The target is the Tat (twin-arginine translocation) pathway signal sequence protein from Natrialbaceae.

Target sequence: MVSRRNLLTSIATLTSATLAGCSTFLEEESDRHYANMYNGAEKPHDFVVTVTNKAGETIFDHEYELGARSADENRIIDGTPREVTVTIDDTNPVQFPWAPRDGVGTYPEDGCSEGTSASLVIYYQMATEEEITPIYGCATVRDQ

Starting binder sequence: MSEKLRRVVERVIEESRKRYEEFRDADVVVDEFAVPGRARVFVIFSKKDDPKRKLIVPIEDEGEEEPRIEVDLLG

Backbone model:
């Protein structure tokens, strides 16, 4: 039955999905987050950064081509991050949880203030260390 | 590094040592990055007796007379 009454039935289903979607949408809008990639090395590197939510869905996937001592800031992660994966120049990936409260950085114990949201700096070779250092803070929320 | 930004970095180091007693005598590294349209610096303090314990202070130059300073929590 593919009449306009079936569309009303779809509207009822849509209403249920819309309520869940509205909750998800509001959570995503209030949960907007930021990624920043910092190449602390003295030579160029490629970084592939993937962020997944608790359902295992990819909510961020970006390839950074960065010169020596260069960075790319303020890329939007839309959704609630759970896990971050970084691949450096096709090496084996490095994986770490999205953990602003338990991580390094400026993220406050009681969360970012209104109008700001969690931001992640992924710092390659901080202070000549050869590892990825995740650093959390707060960034001003933008429409884009 | 510009002279303005260097003065900000020196102030950050001085203020951070006062505010965070455990980093008063820490080793300091200043990392400067090329970011489109601005300068970005991290001031990294490492405790001498536990170098994995760090204070990280990002400094943003927003084009105002005085760069905005964010003072950070310990890792």
């Amino acid at each position: 039955m593919v009449s306009r009454r079936n569309l009303l039935t779809s509207i009822a289903t849509l209403t249920s999905a819309t309520l869940a979607g509205c909750s998800t949408f509001l959570e995503e809008e209030s949960d907007r987050h930021y990624a920043n990639m910092y190449n602390g090395a003295e030579k160029p590197h490629d970084f592939v950064v993937t962020v997944t939510n608790k359902a295992g869905e990819t909510i961020f996937d970006h390839e950074y081509e960065l010169g020596a001592r260069s960075a790319d800031e303020n890329r939007i992660i839309d959704g609630t991050p759970r896990e971050v994966t970084v691949t450096i120049d096709d090496t084996n990936p490095v994986q770490f949880p999205w953990a602003p409260r338990d991580g390094v950085g400026t993220y406050p114990e009681d969360g970012c203030s209104e109008g700001t949201s969690a931001s992640l700096v992924i710092y390659y070779q901080m202070a000549t260390e050869e590892e990825i250092t995740p650093i959390y803070g707060c960034a001003t929320v933008r429409d884009q | 590094m510009s002279e303005k930004l260097r003065r900000v970095v020196e102030r950050v180091i001085e203020e951070s040592r006062k505010r965070y007693e455990e980093f008063r005598d820490a080793d300091v590294v200043v990392d400067e990055f090329a970011v489109p349209g601005r300068a970005r610096v991290f001031v990294i303090f490492s405790k001498k007796d536990d170098p994995k314990r760090k204070l990280i202070v990002p400094i943003e130059d927003e084009g105002e007379e005085e760069p905005r300073i964010e003072v950070d929590l310990l890792g």

All structures and outcomes described here are computed predictions rather than measurements, and real binding may differ.

## Variant 1: D31E and D72Y

The binder receives D31E in strand 1 and D72Y in strand 4, and the predicted effect is positive. E31 keeps the aspartate's salt bridge to target R69 and hydrogen bond to Y123, and also reaches the target's A127 backbone. Y72 trades a hydrogen bond with target T106 for broader packing across V104, G105, T106 and I135. Either mutation could account for the gain, and both pass into the new parent.

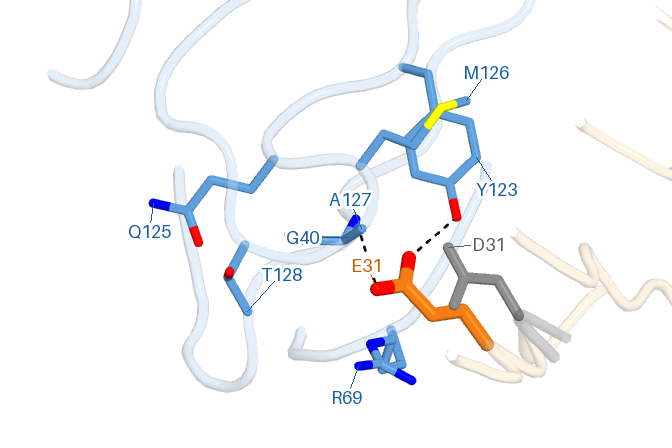
D31E near target R69, Y123 and A127, with the old side chain gray, the new one orange and target residues blue. These views use one predicted model apiece and draw its polar contacts as dashes; some don't hold up in repeat predictions, and the text doesn't count them.

## Variant 2: E31F and F33Y

Combining E31F and F33Y in strand 1 has a strongly negative predicted effect. In the parent, E31 pairs with target R69, while F33 nestles among target Y38, N39, G40, R69, S70 and Y123. The variant cannot be placed reliably on the target; the lost charge, the added hydroxyl or both may be responsible.

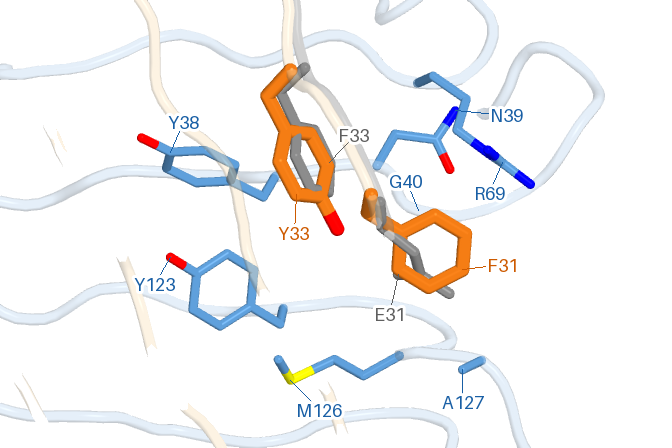
E31F and F33Y with target Y38, R69, Y123 and A127.

## Variant 3: F33Q

With F33Q alone, the predicted effect is strongly negative. No dependable binding arrangement emerges. A flexible, polar glutamine is presumably a poor substitute for the flat, nonpolar ring that rests against target Y38 and Y123.

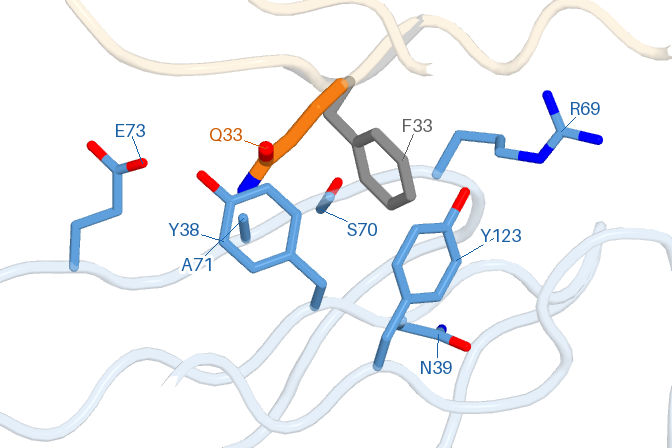
F33Q, overlaid on the parent's pose, among target Y38, R69, S70 and Y123.

## Variant 4: E31R and R68K

E31R, together with R68K in strand 4, gives a large negative predicted effect. Binder position 68 makes no lasting contact with either side chain. R31, however, puts a positive charge beside target R69 where a salt bridge had been, and binder A34 loses its backbone hydrogen bond to target A71. Charge repulsion is the likely cause, though it is not tested alone.

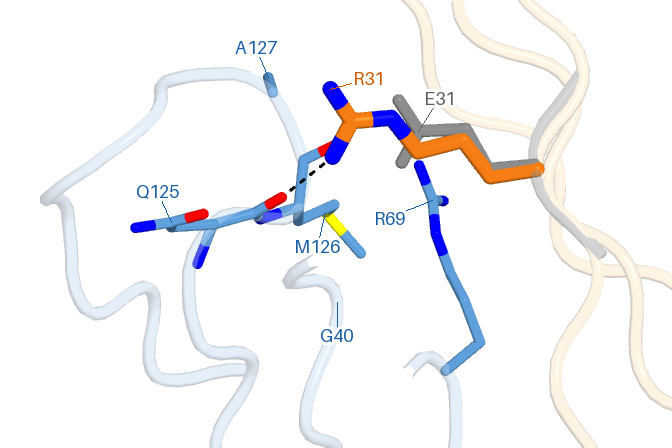
E31R near target R69 and M126, with the parent overlaid on the variant's pose.

## Variant 5: A34Y

The predicted effect of A34Y, in strand 1, is neutral, and the parent keeps alanine. Both residues form backbone hydrogen bonds with the backbone of target R69 and A71. Such pairing does not involve the side chain, which probably explains why a much larger one is tolerated.

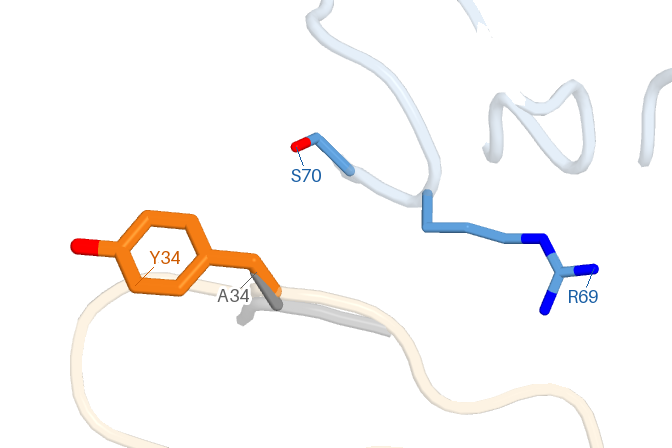
A34Y beside target R69 and S70.

## Variant 6: V30W and I56V

V30W in strand 1 and I56V in strand 3 together have a positive predicted effect, and both enter the parent. Their own contacts explain little: V30 only grazes target R69, W30 has no persistent partner, and V56 rests on target M126 as isoleucine did. Binder L74 newly packs against target V104 and M126, so the benefit may be indirect.

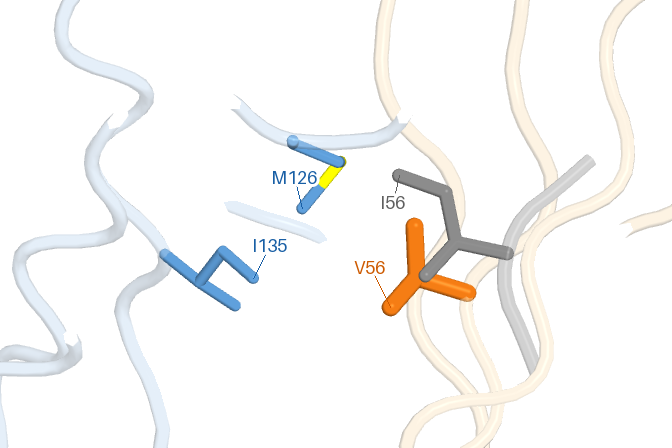
I56V with target M126 and I135.

## Variant 7: V29M

For V29M, in strand 1, the predicted effect is negative. Valine just brushes target A127, whereas methionine packs against it. The closer contact does not explain the decline, but it shows that extra packing need not improve a design.

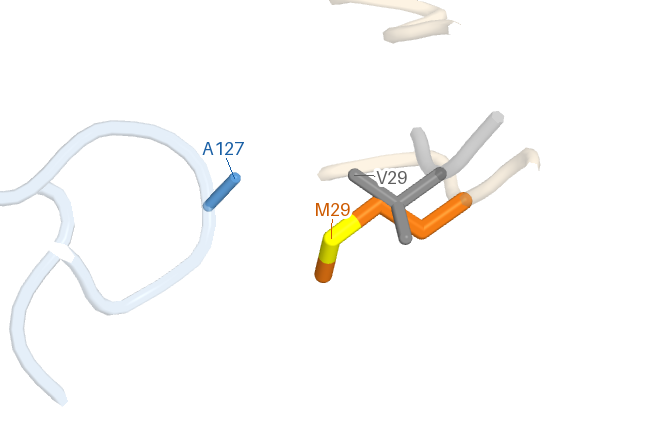
V29M beside target A127.

## Variant 8: K54R

K54R in strand 3 is negative in its predicted effect. Lysine lies against target M126 and forms a salt bridge with E129. Arginine instead hydrogen-bonds to the target's M126 backbone and pairs with E131. The charge is unchanged, suggesting that lysine's shape better suits this target loop.

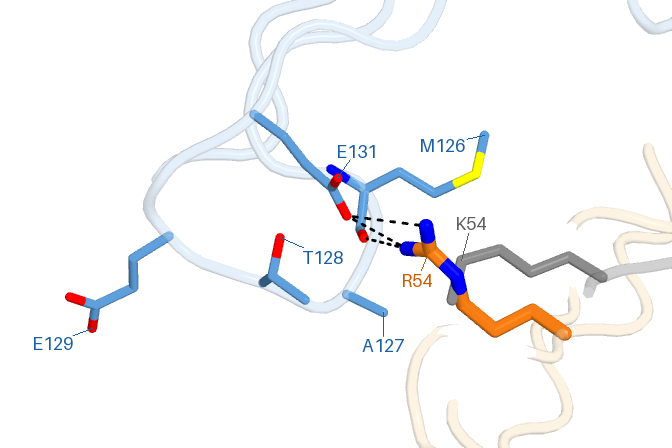
K54R with target M126, E129 and E131.

## Variant 9: F33V and R68I

The predicted effect of F33V with R68I is strongly negative. I68 removes a positive charge from near target R142, which should be harmless or helpful. V33 still meets target Y38, R69 and S70 and adds A71, but loses N39, G40 and Y123. Taken with F33Q, this suggests that the site needs the ring's breadth as well as its nonpolar character.

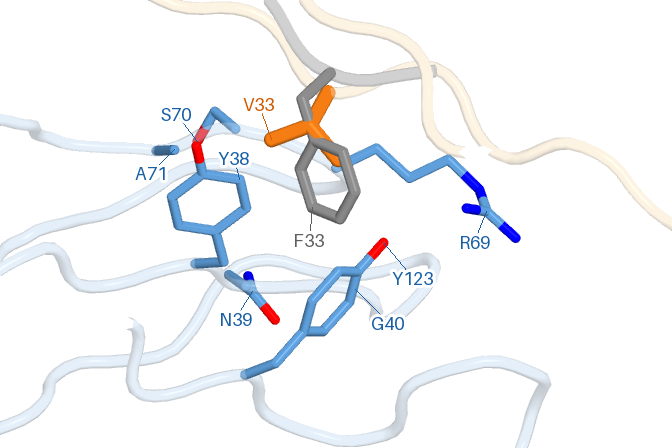
F33V among target Y38, N39, G40, R69 and Y123.

## Variant 10: I44T and L73Y

Introducing I44T in strand 2 and L73Y in strand 4 produces a large negative predicted effect. I44 packs against target M126, while the smaller, polar threonine meets A127 instead. Binder position 73 remains at the fringe of the interface. The binder shifts and A34 loses its backbone bond to target A71, perhaps because nonpolar support on M126 is reduced, although either mutation could contribute.

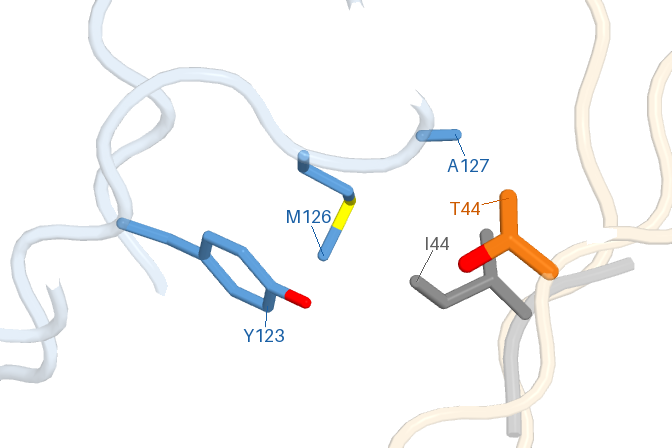
I44T with target Y123, M126 and A127.

## Variant 11: E31K and E32I

For the strand 1 neighbors E31K and E32I, the predicted effect is strongly negative. Binder position 32 only skims target R69, before and after. K31 finds hydrogen bonds to the target backbone at G40 and Q125, but these apparently cannot replace the salt bridge to R69 and the bonds to Y123 and A127. Binder K54 also loses its pairing with target E129.

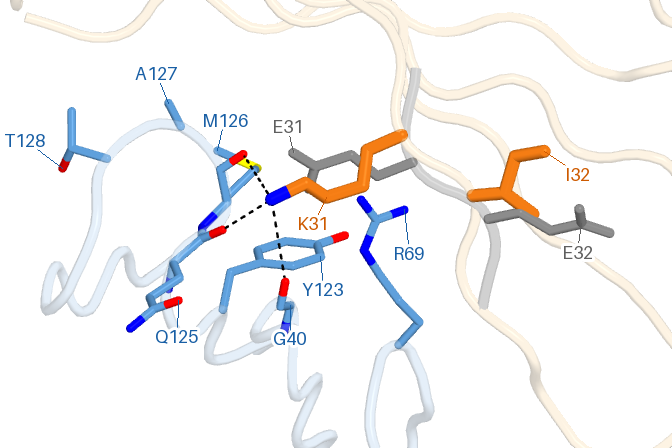
E31K and E32I near target G40, R69, Y123 and Q125.

## Variant 12: E31D and L74K

E31D, combined with L74K in strand 4, has a strongly negative predicted effect. D31 still pairs with target R69. K74 keeps contact with target V104 and bonds to the Y107 backbone, but gives up leucine's packing against M126 and I135. The binder moves, and A34 loses its backbone pairing with target R69 and A71. A shorter acid and a charge on a nonpolar patch are both plausible causes.

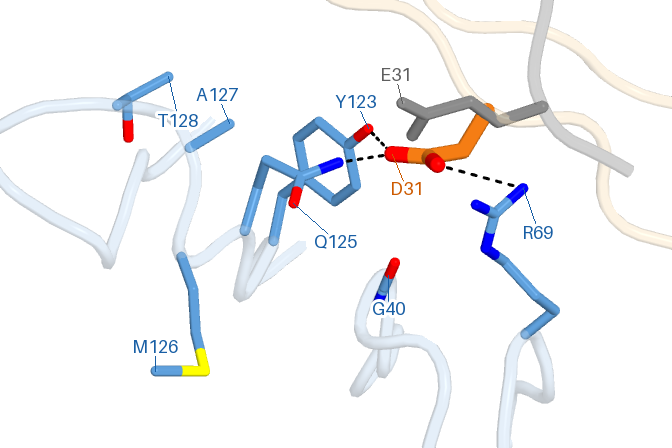
E31D with target R69, Y123 and Q125.

## Variant 13: E31D and V56I

E31D and V56I restore two starting residues, and the predicted effect is strongly negative. D31 retains the glutamate's polar partners and I56 still rests on target M126, so local contacts hardly explain so large a change. Elsewhere, binder R40 loses its salt bridge to target E73, and binder L74 leaves M126. Small differences in side-chain size may carry across the interface.

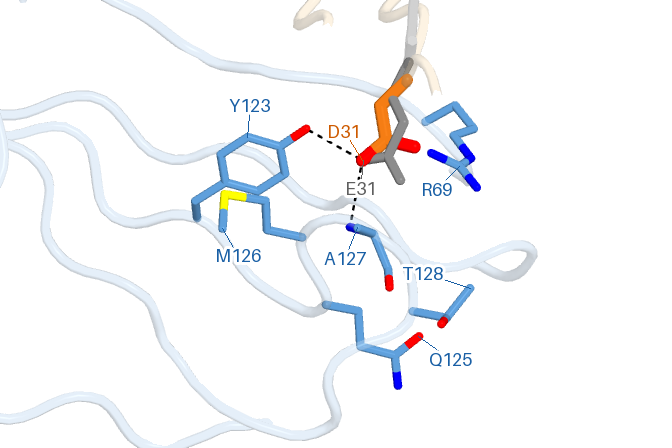
E31D with target R69, Y123 and A127.

## Variant 14: R38E and R40Y

With R38E and R40Y in strand 2, the predicted effect is large and negative. Both parent arginines form salt bridges with target E73. E38 now confronts that acid with a like charge, while Y40 packs against target Y38 and E73 without offering an opposite one. The binder shifts, consistent with a need for positive charge here.

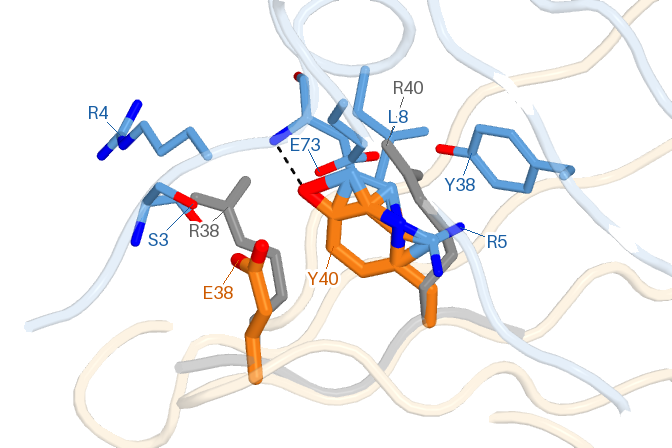
R38E and R40Y near target Y38 and E73, with the parent overlaid on the variant's pose.

## Variant 15: E31L

On its own, E31L has a strongly negative predicted effect. The variant has no trustworthy placement on the target. Leucine is close to glutamate in size but cannot make its polar bonds to target R69, Y123 and A127, which points to the carboxylate as the essential feature.

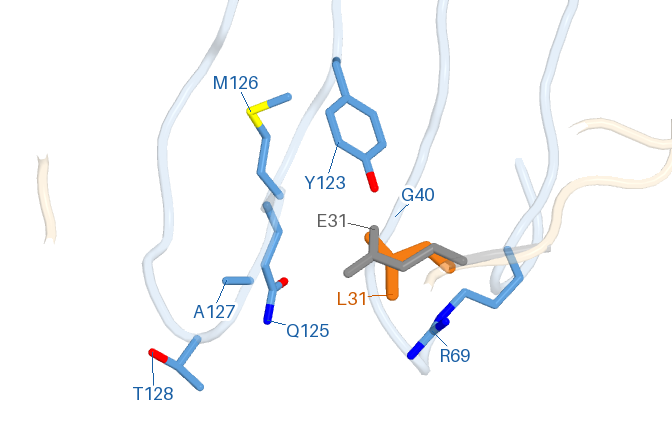
E31L with target R69, Y123 and A127.

## Variant 16: V29I

The mutation V29I yields a negative predicted effect. Like methionine, isoleucine turns a light touch on target A127 into fuller packing. The contacts reveal no penalty, but the two results suggest that added bulk is unwelcome here.

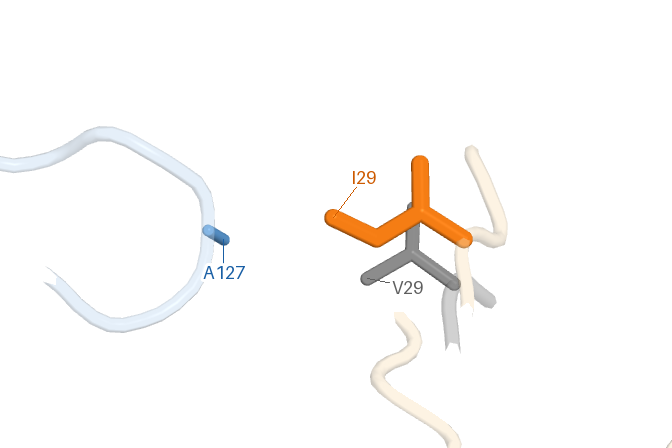
V29I beside target A127.

## Variant 17: P58K

For P58K in strand 3, the predicted effect is positive, and the variant becomes the parent. Proline has no stable contact, whereas lysine just reaches target Y38 and E73; binder R40 meanwhile loses its hydrogen bond to target Y38. These contacts do not clearly explain the gain. Lysine may complement the charge of E73, or removing proline may allow a more regular strand.

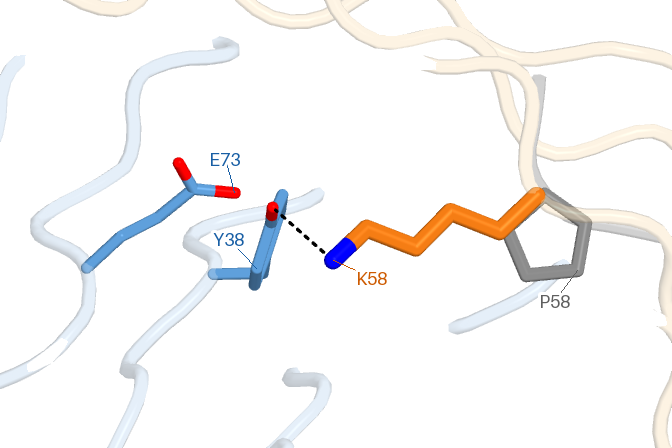
P58K near target Y38 and E73.

## Variant 18: L73I

L73I is neutral in its predicted effect, so leucine stays. Leucine grazes target V104 and G105, and isoleucine grazes G103 and V104. Such marginal contact probably does little to distinguish two similar nonpolar side chains.

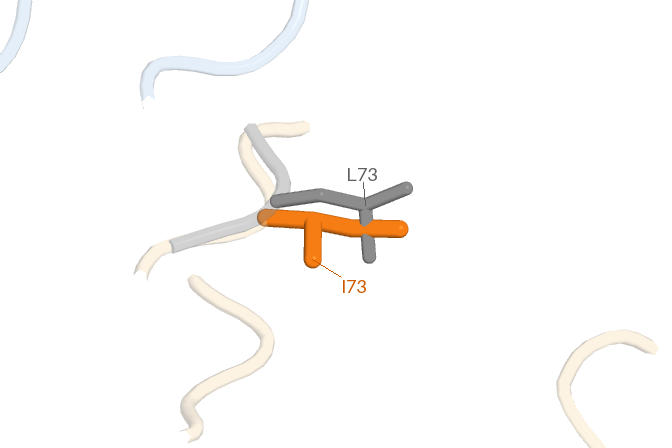
L73I, with no target residue near enough to be drawn.

## Variant 19: R38Y and K54Q

Pairing R38Y with K54Q gives a strongly negative predicted effect. In this parent R38 only lightly contacts target E73, and the tyrosine replacing it finds no steady partner. Q54 loses the salt bridge to target E129 and merely brushes M126. Binder E60 also ends up near target E73, so removing these positive charges plausibly worsens the match to an acidic surface.

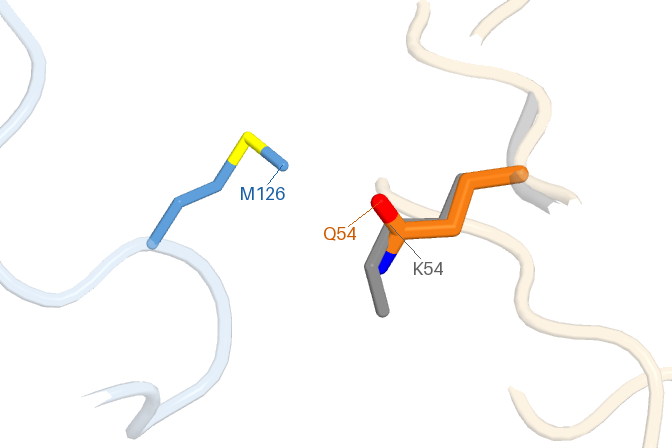
K54Q beside target M126, with the parent overlaid on the variant's pose.

## The final design

The best design is variant 17, which carries V30W, D31E, I56V, P58K and D72Y. Relative to the start, their combined predicted effect is strongly positive, and the interface is modelled with confidence.

Final binder sequence: MSEKLRRVVERVIEESRKRYEEFRDADVVWEEFAVPGRARVFVIFSKKDDPKRKLVVKIEDEGEEEPRIEVYLLG

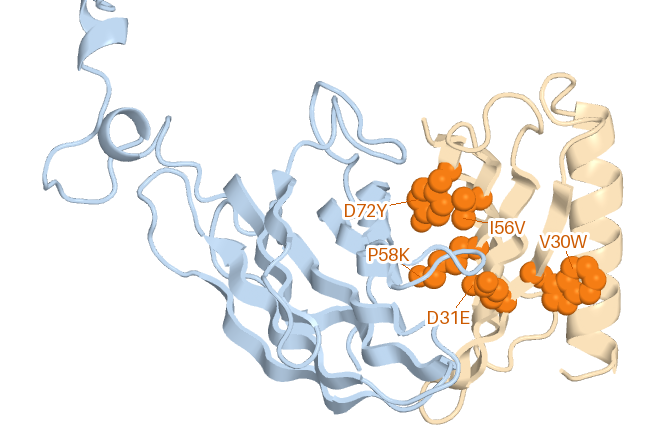
The final complex, with the target pale blue, the binder pale orange and side chains that differ from the start as orange spheres.

## What the target wants

The predictions favor a binder anchored by strand 1. Position 31 needs an acid facing target R69 and Y123, probably glutamate, although aspartate is only compared alongside other mutations. Position 33 favors phenylalanine against target Y38 and Y123. Position 34 pairs with target R69 and A71 through its backbone and accepts either alanine or tyrosine.

Around this anchor, the favored designs cover target Y38 and Y123 with binder F42, target M126 with the aliphatic I44, V56 and L74, and target G105 and I135 with the aromatic Y72. Positive charges face the target's acids: binder R40 pairs with E73, with R38 and K58 nearby, and binder K54 pairs with E129.

The predictions argue against a basic or nonpolar residue at binder position 31, a smaller or polar one at 33, more bulk than valine at 29, and arginine at 54. On the less certain evidence of paired mutations, they also disfavor polar residues at 44 and 74 and the loss of positive charge opposite target E73 and E129.